# Fitting a helical minibinder to glycine cleavage system H protein

The surface this binder covers on glycine cleavage system H protein mixes grease with negative charge. Valines and a phenylalanine lie among aspartates and glutamates, spread over strands, loops and a short stretch of helix.

The target's sequence: MYPENFRYTKDHEWVKIEGDTASVGITDFAQSQLGDVVFVELPEIGEELKSHQTLGVVESVKAVSDIYSPISGEVTEVNEGLNDVPEILNQDPHSKGWIIKLKIKDKSELDELMSASEYEKYLEGLKDEE

The starting binder, 71 residues long: SAFESREERKARKRVEHLYNTMMRLLGQLEPGNRRIVRRIMRGYDLGSAEDLLAILEIILELKKEEERRRQ

Here is the predicted structure of the unmutated complex.
């Protein structure tokens, strides 16, 4: 299920807000489409990201996908455990599978992101395009 | 060289991480399947990301088969 307190992008990223910090990861839908994740490219701490800027890459045995930052901010943490066990993204994408943490630069950008219910409706629309 | 580019460093780290992931997952296979994959690996370039991905696909398929047999 998609946590109600998260915000979501059309590129299948999630954002969890905790004060002035945001955690970012990929959604359960994204990991299911990628399949078995074998590599994650993480950014460097201190990197400044703009909304929709590539923050990293997820690679499975069948696909490679860019990860886009949902919002602007400075990278304050990276989940280095993904270097050792990238399949955490398949197993627990919305909790242990966080990828980066940001210091939020512009909270107004959150208004452009989808709620859980909006994201679920968005996913239903994608099924019709197959 | 002393001037490894950012892109060259990323590519080298990708190969290193793929290799380490392959070795860890290989170790999780049952002994018979592990021996089979080790034989298969002799025909591959373990410094090549493409080849590591091909081996990883084999390992992951075998792991899924083993999990199904245990259930």
């Amino acid at each position: 299920m998609y946590p109600e307190n998260f915000r979501y992008t059309k590129d299948h990223e999630w954002v969890k807000i905790e004060g002035d910090t945001a955690s970012v990861g990929i959604t359960d839908f994204a990991q299911s489409q990628l399949g078995d994740v074998v590599f994650v490219e993480l950014p460097e701490i201190g990197e400044e990201l703009k909304s929709h800027q590539t923050l990293g890459v997820v690679e499975s045995v069948k696909a490679v996908s860019d990860i886009y930052s949902p919002i602007s901010g400075e990278v304050t943490e990276v989940n280095e455990g993904l270097n050792d066990v990238p399949e955490i993204l398949n197993q627990d994408p919305h909790s242990k599978g966080w990828i980066i943490k940001l210091k939020i630069k512009d909270k107004s950008e959150l208004d452009e992101l989808m709620s859980a219910s909006e994201y679920e409706k968005y996913l239903e629309g994608l099924k019709d395009e197959e | 060289s002393a001037f490894e580019s950012r892109e060259e460093r990323k590519a080298r780290k990708r190969v290193e991480h793929l290799y380490n992931t392959m070795m860890r997952l290989l170790g999780q296979l049952e002994p018979g399947n592990r021996r089979i994959v080790r034989r298969i690996m002799r025909g591959y370039d373990l410094g090549s990301a493409e080849d590591l991905l091909a081996i990883l696909e084999i390992i992951l398929e075998l792991k899924k088969e083993e999990e199904r047999r245990r259930q």

The binder meets this surface with helices 1 and 3. Every structure and outcome here is computed, and no affinity has been measured. Each mutant is built on and compared with the best design so far, called the reference.

## Helix 3 and the charged rim

Is there any binding benefit from L52I/E57A? Yes, a predicted benefit, and both edits join the reference. Binder position 52 has no steady contact before or after, while Ala57 rests against target Val61 as Glu57 does. Shedding a negative charge near an acidic target may help, but neither edit is tested alone.

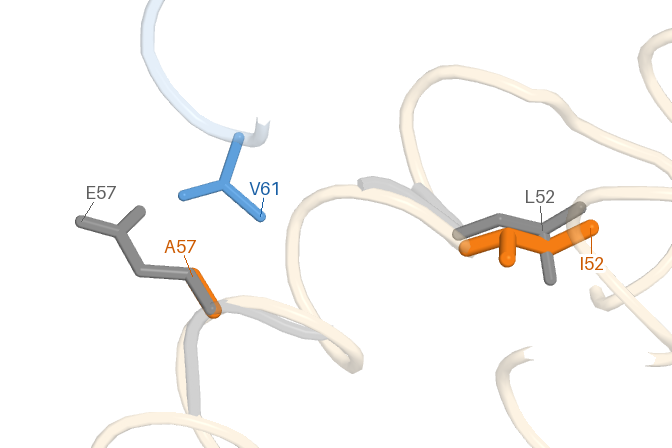
E57A and L52I near target Val61, with old side chains gray, new ones orange and target residues blue. Dashes in these pictures mark polar contacts in a single prediction; a bond that most other predictions lack is treated as absent in the text.

Would K10E/R24L/L56R/K64R bind less well than the reference? Yes, far less well in the prediction, with no reliable placement on the target. In the reference, Lys10 pairs with target Glu41, Arg24 with target Glu87 and Lys64 with target Asp36, while Leu56 covers target Val38. Reversing one charge, deleting another and putting arginine against a valine are all plausible culprits.

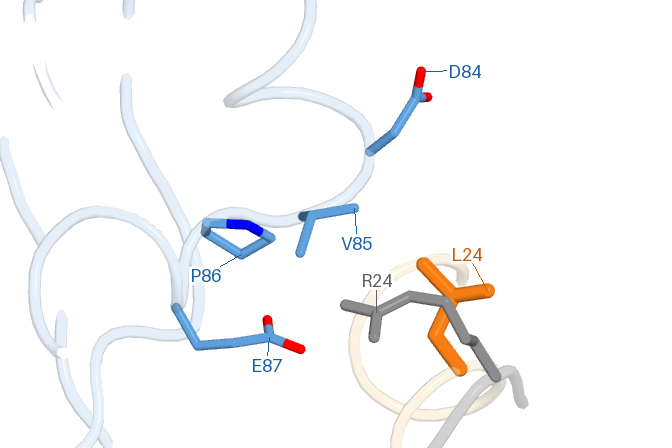
R24L, laid onto the earlier design's pose, beside target Asp84, Val85, Pro86 and Glu87.

Does L60V make this a better binder? No, it is predicted to be no different, so Leu60 stays. The shorter valine still leans on target Asp36, although binder Ala57 loses touch with target Val61.

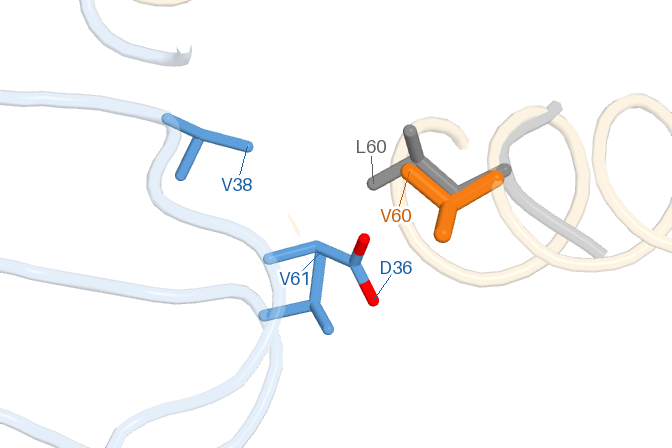
L60V with target Asp36, Val38 and Val61.

Is K64T harmful or helpful to the complex? Harmful, as modelled. Threonine gives up the salt bridge to target Asp36 without finding another partner, and binder Arg24 slips off target Val85. One mutant cannot show which change matters, if either does.

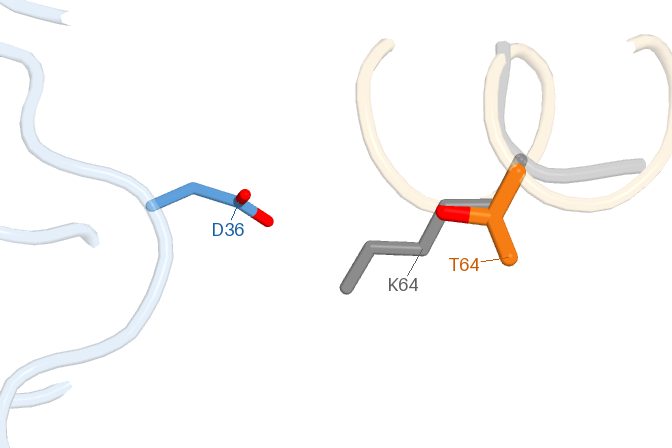
K64T beside target Asp36.

## Helix 1 and its neighbors

Does R14Y/H17Y/R24Q/L60M bind more tightly or more loosely? Far more loosely, by prediction, and no dependable pose emerges. In the reference, Arg14 lies against target Phe39 and pairs with target Glu59. Arg24, besides its salt bridge, hydrogen-bonds to the backbone of target Asp84. Neutralizing both arginines may be costly on an acidic surface, though the other edits could contribute.

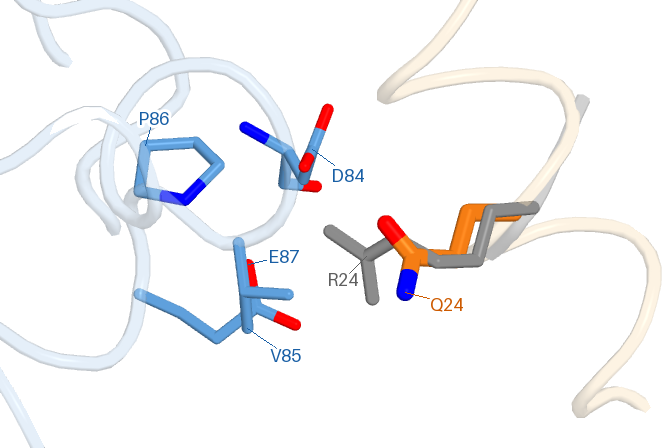
R24Q, overlaid on the earlier design's pose, with target Asp84 through Glu87.

Does binding gain anything from H17S/R24W/L25T/L60K? Nothing: the set is a large predicted liability, leaving the binder's position uncertain. It replaces the histidine touching target Phe39 and Asn83, and puts a bulky, uncharged ring where Arg24 and, faintly, Leu25 meet target Glu87. Position 60 turns charged too, so blame cannot be assigned.

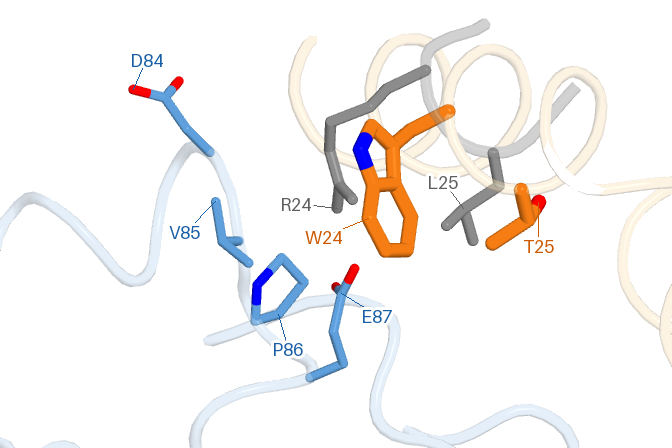
R24W and L25T beside target Asp84 through Glu87.

Would H17G bind less well than the reference? No, it is expected to bind better, and it is carried forward. Glycine only grazes target Val38 and Phe39, but contacts appear nearby. Binder Thr21 hydrogen-bonds to the backbone of target Val38, Arg9 pairs with target Glu44, and Lys10 settles against target Glu41, while Ala57 leaves target Val61. Glycine usually destabilizes a helix, but here removing the ring may let helix 1 seat more closely.

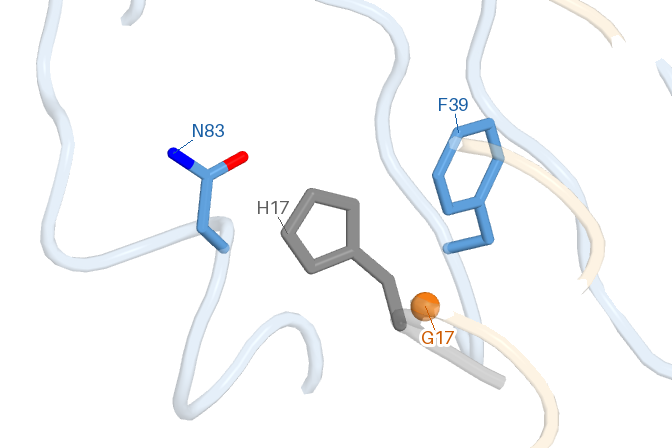
H17G with target Phe39 and Asn83.

Does P31E/I36R/R42E/S48N improve the binder? Yes, it does in the model, and it becomes the reference. These binder positions, in helix 2 and a loop, have no steady hold on the target before or after, so contacts don't explain the gain. An effect on the binder's own fold is possible.

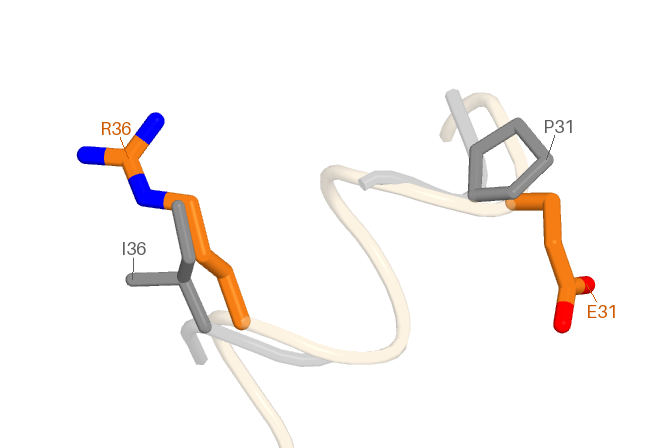
P31E and I36R, with no target residue near enough to draw.

## Around target Asp36 and Glu87

Is L60I harmful or helpful? Neither; it is computed to be roughly neutral and is not kept. The reference's Leu60 reaches both target Asp36 and Val61, while isoleucine keeps only the first. As with valine, a differently branched aliphatic side chain seems adequate.

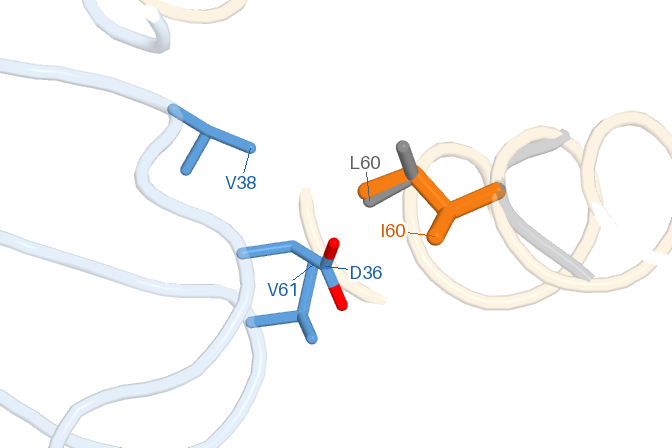
L60I with target Asp36, Val38 and Val61.

Does R24H tighten or loosen binding? Neither; predicted binding is about the same, and Arg24 stays. Histidine trades arginine's contacts with target Asp84, Val85 and Glu87 for a hydrogen bond to Glu87. Binder Thr21 gains target Pro86, while Leu53 parts from target Glu59. A polar link may be enough at this edge.

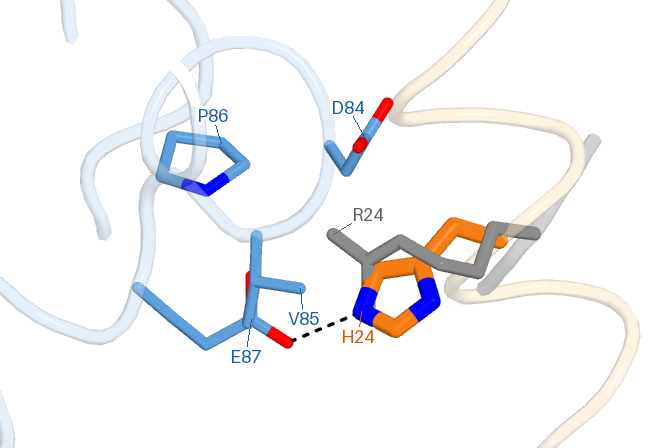
R24H beside target Asp84 through Glu87.

Is there any benefit from K64F? No predicted benefit, and no harm. Phenylalanine drops the salt bridge to target Asp36 and makes no lasting contact. That bridge therefore looks dispensable in this reference, and its loss may not explain the earlier K64T result.

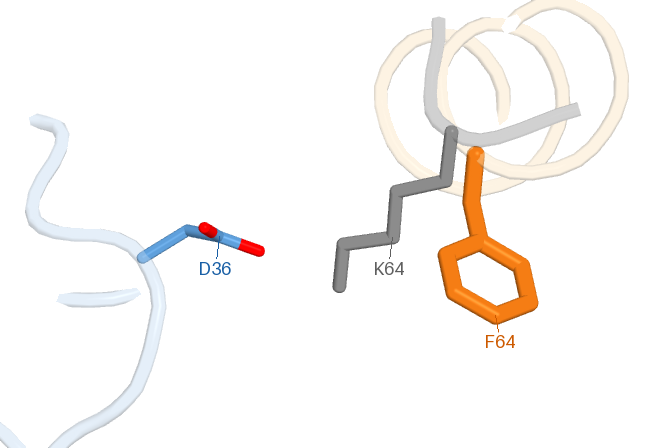
K64F beside target Asp36.

Would K64R bind less well than the reference? No, about as well, according to the model. Arginine preserves the positive charge and the pairing with target Asp36, but offers no advantage, so Lys64 remains.

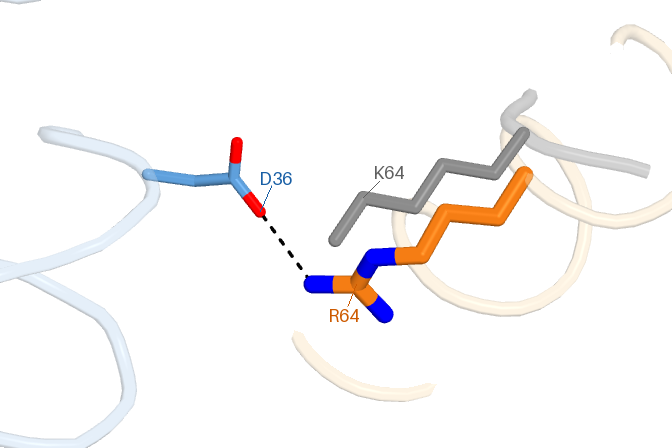
K64R beside target Asp36.

## Facing target Val38 and Phe39

Does K13R/L56V/A57V/K64E make a better binder? No, a worse one by prediction. Arg13 gains a salt bridge to target Glu44 and Val57 meets target Val61, but Val56 only brushes target Val38, and Glu64 cannot pair with target Asp36. Binder Leu53 and Leu60 also lose target Glu59 and Val61, respectively. Looser packing along helix 3 may outweigh the gains, though no edit is isolated.

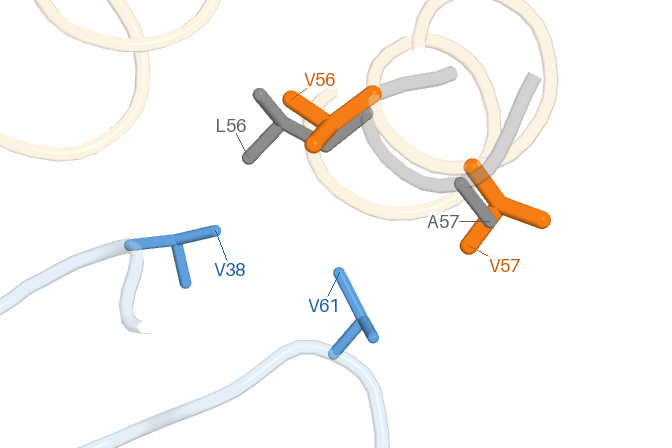
L56V and A57V with target Val38 and Val61.

Is G17Y/L18W helpful or harmful? Very harmful in the prediction, which cannot settle on a pose. The reference's Leu18 nestles against target Val38 and Phe39, with Gly17 just beside them. Two large rings probably crowd this spot, though either might do the damage alone.

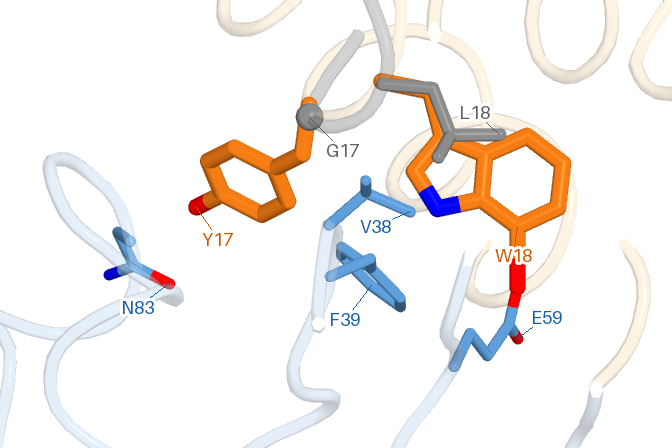
G17Y and L18W with target Val38, Phe39, Glu59 and Asn83.

Does L56F bind more tightly or more loosely? Much more loosely, as computed. Phenylalanine still touches target Val38, but binder Thr21 loses both its hydrogen bond and its packing there, meeting target Pro86 instead. Leu53 also leaves target Glu59. This single edit suggests that the ring fits poorly where leucine sits, disturbing both contacting helices.

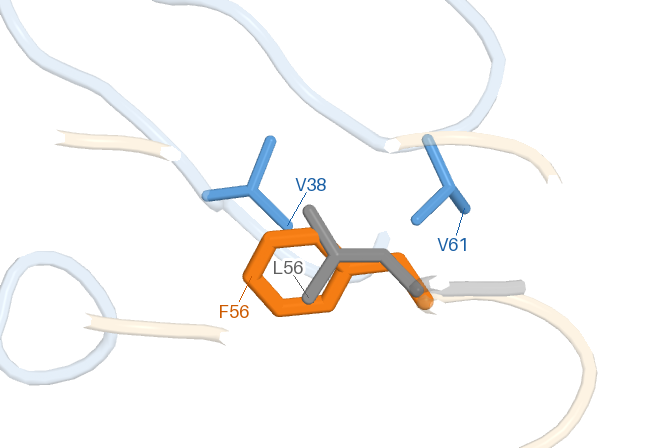
L56F with target Val38 and Val61.

Is there any benefit from R6Q/K10Q/L53R/L56R? None; it is a severe predicted liability, with no trustworthy pose. The glutamines remove positive charge near target Glu47 and Glu41, while arginines replace the leucines against target Glu59 and Val38. Even on an acidic target, charge is probably a poor substitute for nonpolar packing, though these effects cannot be separated.

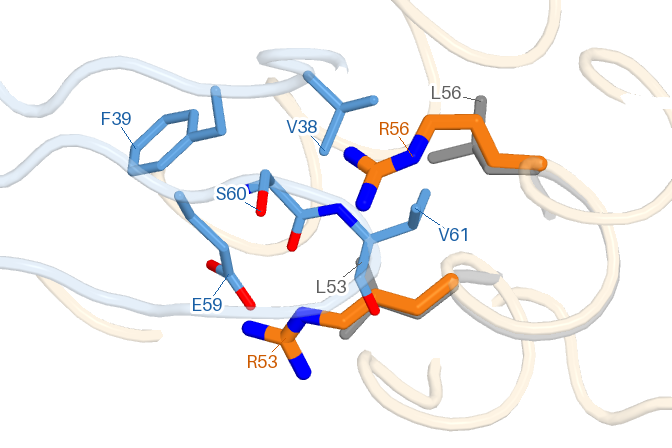
L53R and L56R, laid onto the earlier design's pose, with target Val38, Phe39, Glu59, Ser60 and Val61.

## Along both contacting helices

Would K64D bind less well than the reference? No, it is modelled to bind about as well, and Lys64 stays. Aspartate loses the bridge to target Asp36 and holds nothing else. Tolerating even a charge reversal suggests that this position contributes little in the current reference.

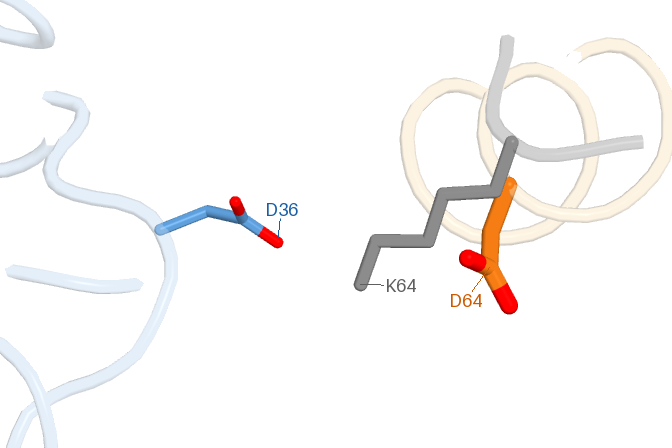
K64D beside target Asp36.

Does G17N make this a better binder? No, the predicted binding is no different, and Gly17 is retained. Asparagine rests on target Phe39 and binder Ala57 regains target Val61, while Thr21 loses its hold on target Val38. The exchange seems even, so neither glycine nor Thr21's hydrogen bond looks indispensable.

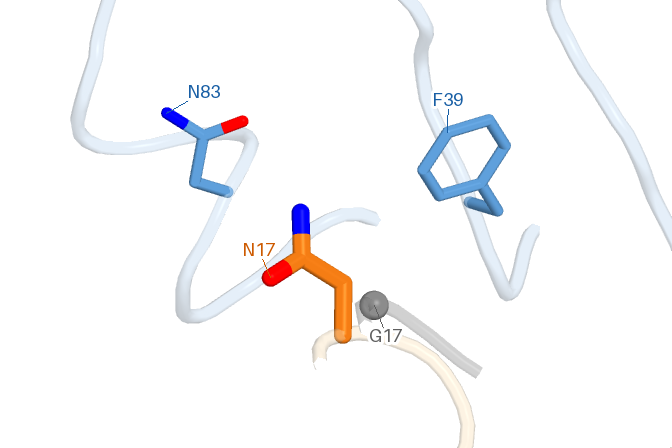
G17N with target Phe39 and Asn83.

Is K10M/L18I/R24H/L56Q harmful or helpful? Strongly harmful, by prediction, with no convincing docked arrangement. R24H is neutral alone, so suspicion falls on the rest. Methionine cannot form a salt bridge with target Glu41, and both leucines on target Val38 change, one in shape and the other in polarity.

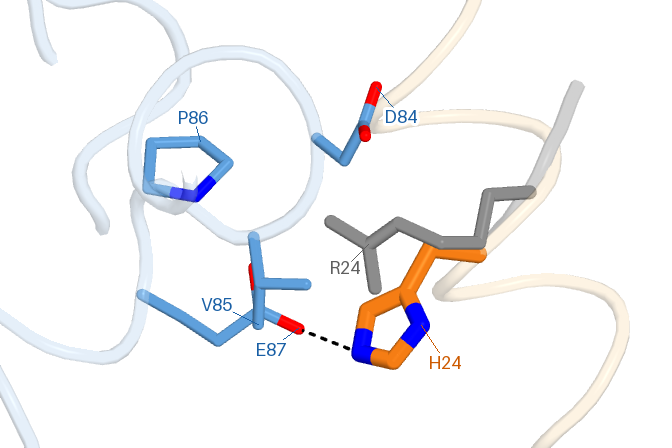
R24H beside target Asp84 through Glu87.

## What this surface wants

The best design overall carries H17G/P31E/I36R/R42E/S48N/L52I/E57A. It is predicted to bind far better than the start, with a confidently modelled interface.

Its sequence: SAFESREERKARKRVEGLYNTMMRLLGQLEEGNRRRVRRIMEGYDLGNAEDILAILAIILELKKEEERRRQ

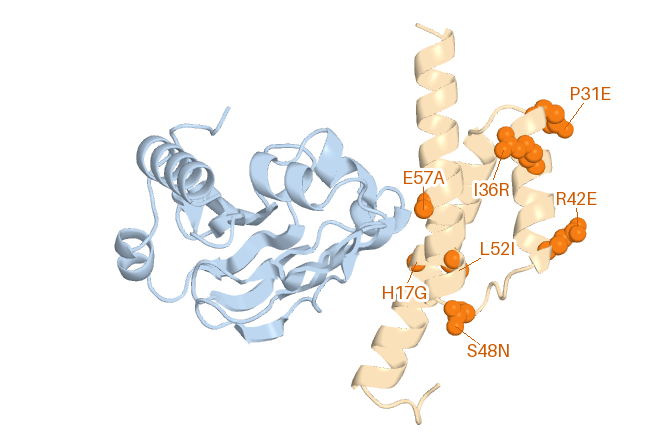
The final complex, with the target pale blue, the binder pale orange and side chains that differ from the start as orange spheres.

The predictions favor a snug aliphatic center, with binder Leu18 on target Val38 and Phe39, and Leu56 on target Val38. The evidence is firmest at 56, where phenylalanine alone is very costly and every combination replacing leucine fares worse. Next to this center, binder position 17 does best with something small, glycine or asparagine. Glycine accompanies a hydrogen bond from Thr21 to the target's backbone. Binder Leu53 and Leu60 extend the packing, and 60 also accepts valine or isoleucine.

Around the rim, the favored design pairs Lys10 with target Glu41, Arg14 with target Glu59 and Arg24 with target Glu87. The first two are never edited alone, and histidine can stand in for the third. Binder position 64 tolerates varied chemistry, despite threonine's cost in an earlier reference. Above all, the predictions discourage bulky rings or polar replacements against target Val38, and combinations that strip positive charge from the rim while disturbing the packing.